The target is a bacterial replication initiation protein.

Target sequence: SADSAPYVLDLKEKFYSFRLGELSRINGKYALIMLKLWESYRRGKEKHTTITGDLEEWESWFLGKDKRLPAGQFFQKVITRAIEELSDKMSVSFFVTTLKRGRKVVGYEITINDASKE

Starting minibinder sequence: MSAVESYRRYKREMRRLAREAQRVVREAEAAGNLSPGERAAVLARLQSLNRQALRLLSDFLDRNADRLDEAEDVMEAMQ

Everything said here about binding comes from computed structures and outcomes, not from measurements.

Trial 1. Binder Gln47, in helix 2, rests against target Tyr16. What does p.Gln47Glu do?

Prediction: The edit is predicted to stabilize the complex, and this design becomes the current lead. Glu47 keeps the packing and adds a hydrogen bond to Tyr16, while binder Leu46 gains contact with target Glu13 and Tyr16. Better seating of the helix may matter more than the charge itself.

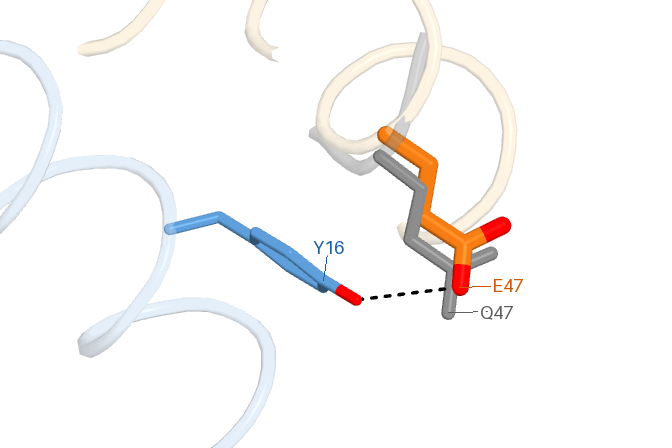
p.Gln47Glu beside target Tyr16, with the old side chain gray, the new one orange and target residues blue. Throughout, dashed lines are the polar contacts of just the one model drawn; only those that persist from model to model count as bonds in the text.

Trial 2. In helix 1, binder Ala18 lies against target Leu20. How does p.Ala18Met fare?

Prediction: Predicted affinity is much lower, so the current lead stays. Met18 meets target Ser24 instead, and binder Tyr10 loses target Leu32. The longer side chain probably does not fit where alanine sat.

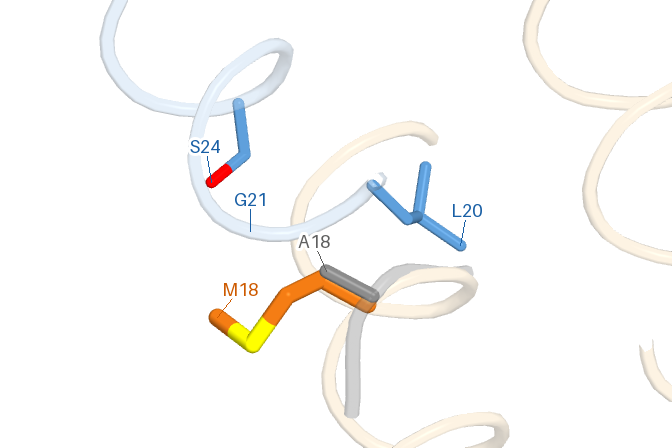
p.Ala18Met with target Leu20, Gly21 and Ser24.

Trial 3. Binder Ala53, in helix 2, grazes target Leu20. What follows from p.Ala53Glu?

Prediction: The edit is predicted to destabilize the complex severely and is dropped. Glu53 reaches target Leu23, but binder Ala18 loses Leu20. A bulky, charged group likely suits this hydrophobic patch poorly.

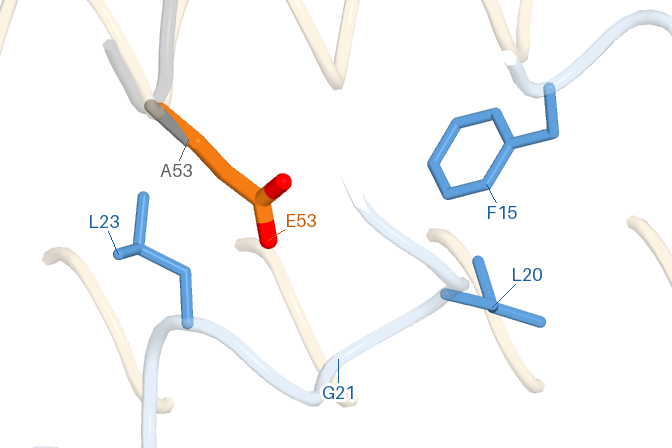
p.Ala53Glu with target Phe15, Leu20, Gly21 and Leu23.

Trial 4. Binder Lys11, in helix 1, hydrogen-bonds to target Asn27 and the backbone of Ser24 and Ile26. What is the effect of p.Lys11Asp?

Prediction: Predicted affinity falls, and Lys11 is kept. Asp11 only brushes Ser24, and those hydrogen bonds disappear. Aspartate is short and cannot donate to backbone carbonyls as lysine does, which probably explains the loss.

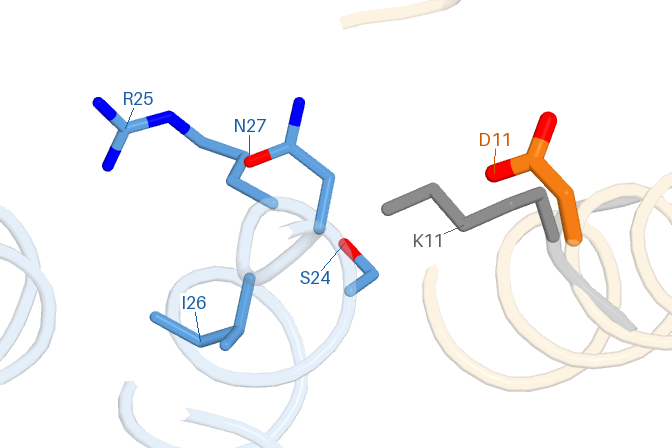
p.Lys11Asp with target Ser24, Arg25, Ile26 and Asn27.

Trial 5. Binder Ala18 touches target Leu20. What happens with p.Ala18Val?

Prediction: Strong destabilization is predicted, so alanine stays. Val18 still touches Leu20, but binder Tyr7 and Lys11 lose hydrogen bonds to the target backbone. Together with the methionine result, this suggests that extra bulk here unseats helix 1.

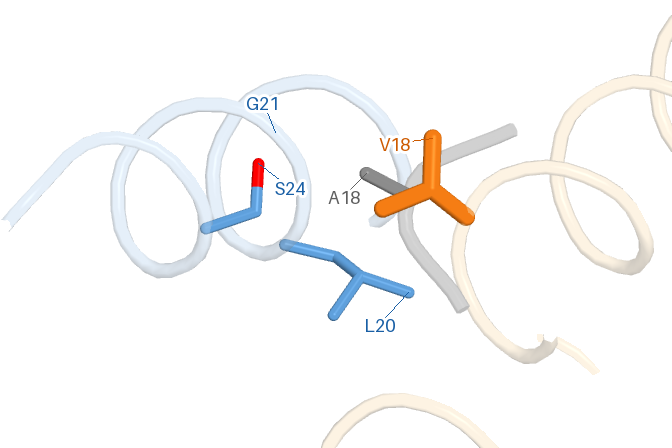
p.Ala18Val with target Leu20, Gly21 and Ser24.

Trial 6. Binder Arg39, in helix 2, contacts target Asp10. How does p.Arg39Lys compare?

Prediction: The lysine version has lower predicted affinity and is set aside. Lys39 lies against target Tyr7 instead, and binder Glu47 loses its hydrogen bond to target Tyr16. Since the charge is unchanged, arginine's reach or broad tip may be what counts.

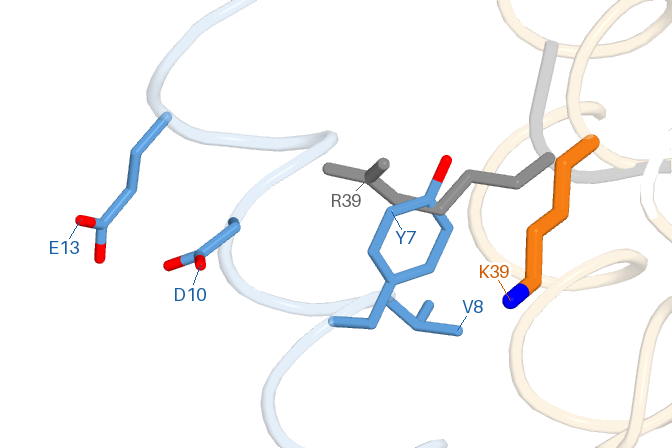
p.Arg39Lys with target Tyr7, Val8, Asp10 and Glu13.

Trial 7. Binder Leu49, in helix 2, makes only glancing contact with target Leu20. What does p.Leu49Phe bring?

Prediction: It is predicted to destabilize the complex, leaving the current lead in place. Phe49 engages Leu20 no better, while binder Leu43 and Leu46 lose target contacts. The ring may disturb the helix's fit without adding useful packing.

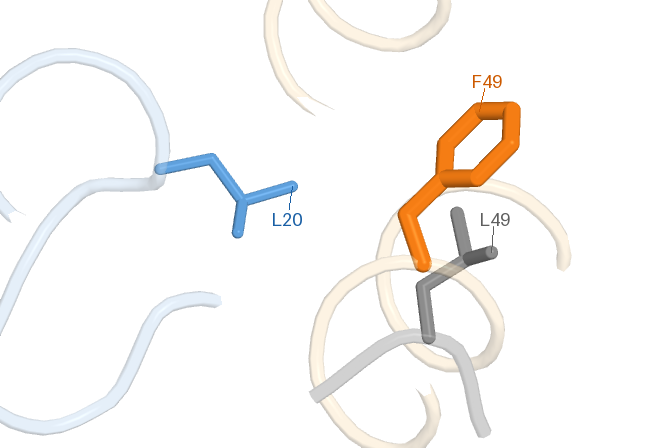
p.Leu49Phe near target Leu20.

Trial 8. Binder Ala53 sits at the edge of target Leu20. What about p.Ala53Arg?

Prediction: Predicted affinity drops sharply, and the edit is discarded. Arg53 touches target Leu20 and Leu23 and hydrogen-bonds to the Leu20 backbone, but the binder shifts and its Tyr10, Lys11 and Ala18 lose contacts. Both charges fare badly here, so crowding or the burial of a charge is the likely cause.

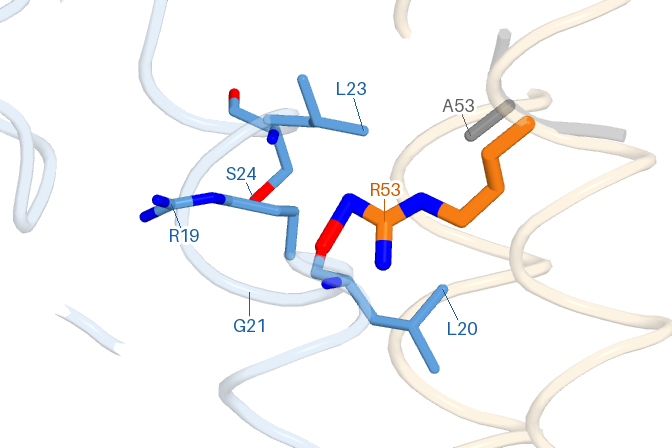
p.Ala53Arg with target Arg19, Leu20, Gly21, Leu23 and Ser24.

Trial 9. Binder Leu57, in helix 2, nestles against target Leu32 and Leu35. How does p.Leu57Met perform?

Prediction: The complex is predicted to be less stable, so leucine remains. Met57 keeps both partners and reaches target Lys36, yet binder Tyr10, Leu43 and Leu46 lose contacts. Leucine's branched shape may fill this site better than a flexible chain.

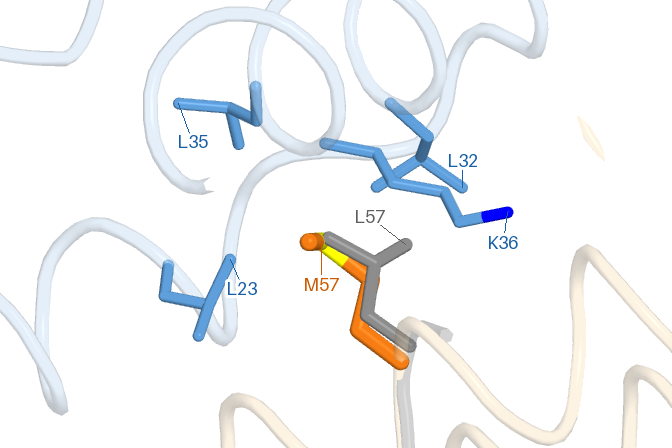
p.Leu57Met with target Leu23, Leu32, Leu35 and Lys36.

Trial 10. Binder Ala65, in the loop between helices 2 and 3, has no lasting target contact. What does p.Ala65Phe do?

Prediction: Predicted affinity is higher, and this design becomes the current lead. Phe65 settles against target Ile33, Phe62, Leu63 and Gly64. The ring apparently covers a hydrophobic patch that alanine could not reach.

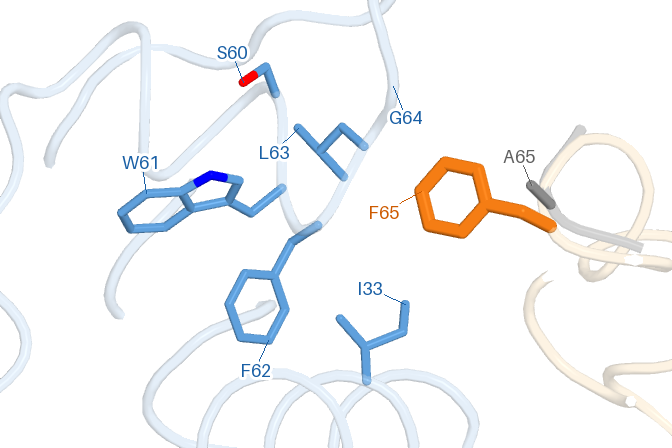
p.Ala65Phe with target Ile33, Phe62, Leu63 and Gly64.

Trial 11. Binder Leu57 packs against target Leu32 and Leu35. What follows from p.Leu57Ala?

Prediction: A large destabilization is predicted, and the current lead holds. Ala57 has no stable target contact, and binder Tyr7, Tyr10 and Lys11 also lose interactions. Removing the bulk probably leaves a gap, costlier than methionine's imperfect fit.

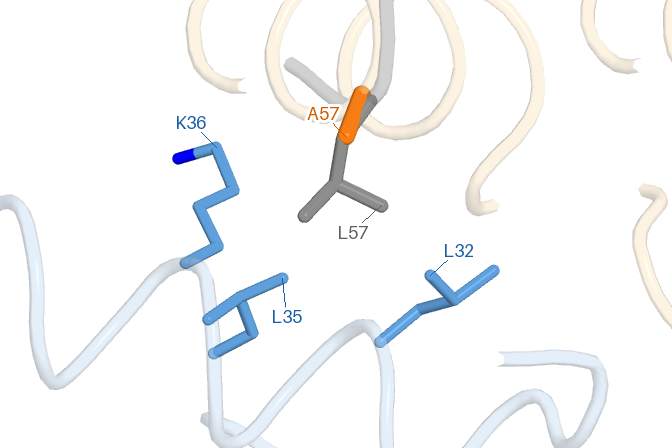
p.Leu57Ala with target Leu32, Leu35 and Lys36.

Trial 12. Binder Asn50, in helix 2, touches target Tyr16. What is the effect of p.Asn50Leu?

Prediction: The edit is predicted to stabilize the complex and joins the current lead. Leu50 spans target Tyr16, Arg19 and Leu20, and binder Leu17 and Leu54 gain target Leu20 and Leu23, respectively. A nonpolar side chain likely suits this largely hydrophobic surface better than an amide.

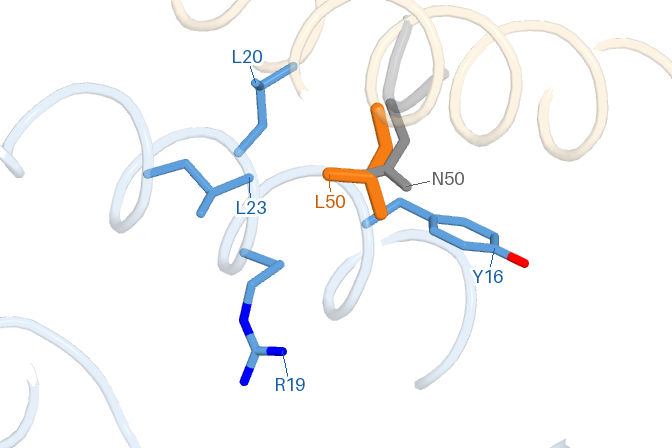
p.Asn50Leu with target Tyr16, Arg19, Leu20 and Leu23.

Trial 13. Binder Met14, in helix 1, lies across target Leu23 and Ser24. How does p.Met14Asn fare?

Prediction: Predicted affinity is about the same, and Met14 stays. Asn14 keeps Ser24 and hydrogen-bonds to the Leu23 backbone, perhaps offsetting the lost packing.

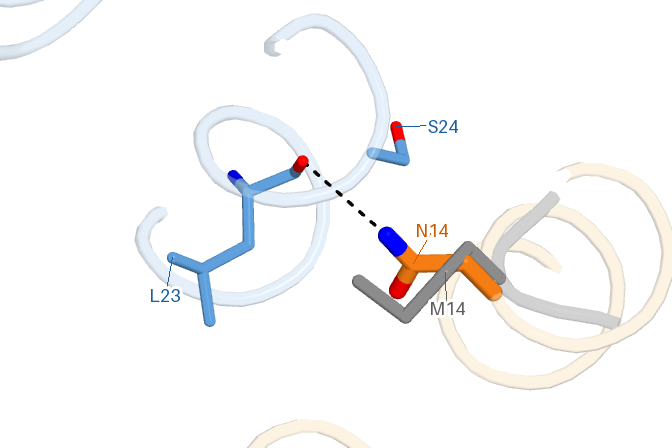
p.Met14Asn with target Leu23 and Ser24.

Trial 14. Binder Leu34, in the loop after helix 1, leans on target Tyr7. What happens with p.Leu34Tyr?

Prediction: Predicted stability hardly moves, so the edit is not adopted. Tyr34 touches the same target residue, suggesting that the ring adds little over leucine.

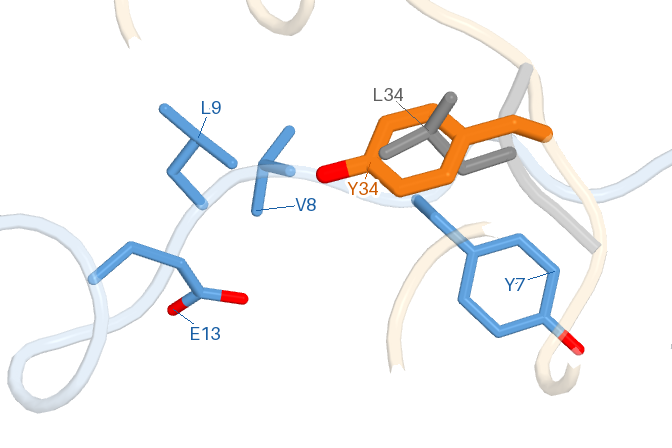
p.Leu34Tyr with target Tyr7, Val8, Leu9 and Glu13.

Trial 15. Binder Met75, in helix 3, rests on target Lys29. What does p.Met75Leu do?

Prediction: It is predicted to destabilize the complex and is left out. Leu75 makes no consistent target contact, and binder Gln79 loses its hydrogen bond to target Lys89. Methionine's length is probably needed to reach Lys29.

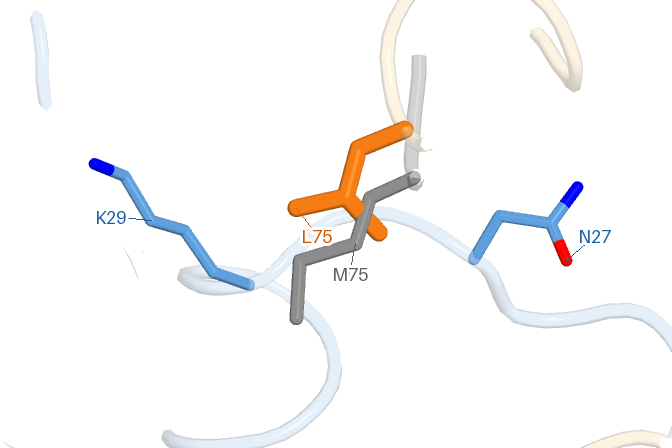
p.Met75Leu with target Asn27 and Lys29.

Trial 16. In the current lead, binder Glu47 packs against target Tyr16, now without the hydrogen bond. What about p.Glu47Arg?

Prediction: Predicted affinity is essentially unchanged, and Glu47 is retained. Arg47 also lies against Tyr16, so packing seems to matter more than the sign of the charge.

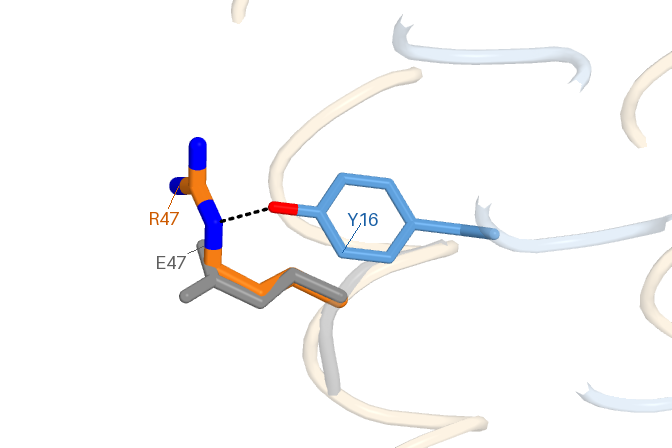
p.Glu47Arg beside target Tyr16.

Trial 17. Binder Leu34 contacts target Tyr7. How does p.Leu34Phe compare?

Prediction: No real change in stability is predicted, and the current lead stands. Phe34 adds contact with target Leu9, but this flexible-looking edge of the site seems indifferent among the large side chains tried.

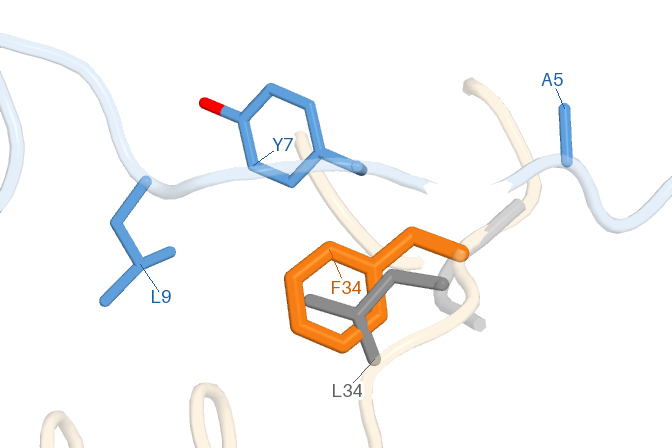
p.Leu34Phe with target Ala5, Tyr7 and Leu9.

The best design overall carries p.Gln47Glu + p.Asn50Leu + p.Ala65Phe. Its predicted affinity is far higher than that of the starting design, and its interface is modelled with confidence.

Final sequence: MSAVESYRRYKREMRRLAREAQRVVREAEAAGNLSPGERAAVLARLESLLRQALRLLSDFLDRNFDRLDEAEDVMEAMQ

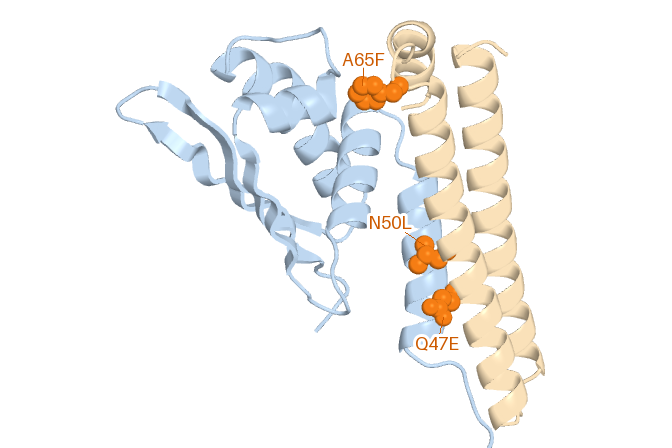
The final complex, with the target pale blue, the binder pale orange and the side chains that differ from the start shown as orange spheres.

The predictions favor a binder that covers this target's hydrophobic surfaces with closely fitting side chains. They favor leucine at binder position 50 against target Tyr16, Arg19 and Leu20, leucine at 57 against target Leu32 and Leu35, and phenylalanine at 65 against target Ile33, Phe62 and Leu63. Near target Leu20, binder positions 18 and 53 do best as alanine, and 49 does better as leucine than phenylalanine.

Around this core, the predictions favor long side chains: binder Lys11 donating hydrogen bonds along target Ser24 to Asn27, Arg39 near target Tyr7 and Glu13, and Met75 reaching target Lys29. The final model also pairs binder Asp62, Asp69, Glu72 and Glu76 with the target's basic Lys29, Lys36, Lys67 and Arg81, though no trial tests these salt bridges. Binder positions 14 and 34 tolerate the alternatives tried, and 47 accepts either glutamate or arginine.

The predictions argue against adding bulk at binder positions 18 and 53, shrinking Leu57, or replacing Lys11 with a short acid. They also caution against assuming that similar side chains are interchangeable at 39, 57 and 75, or valuing a new contact without checking what is lost elsewhere.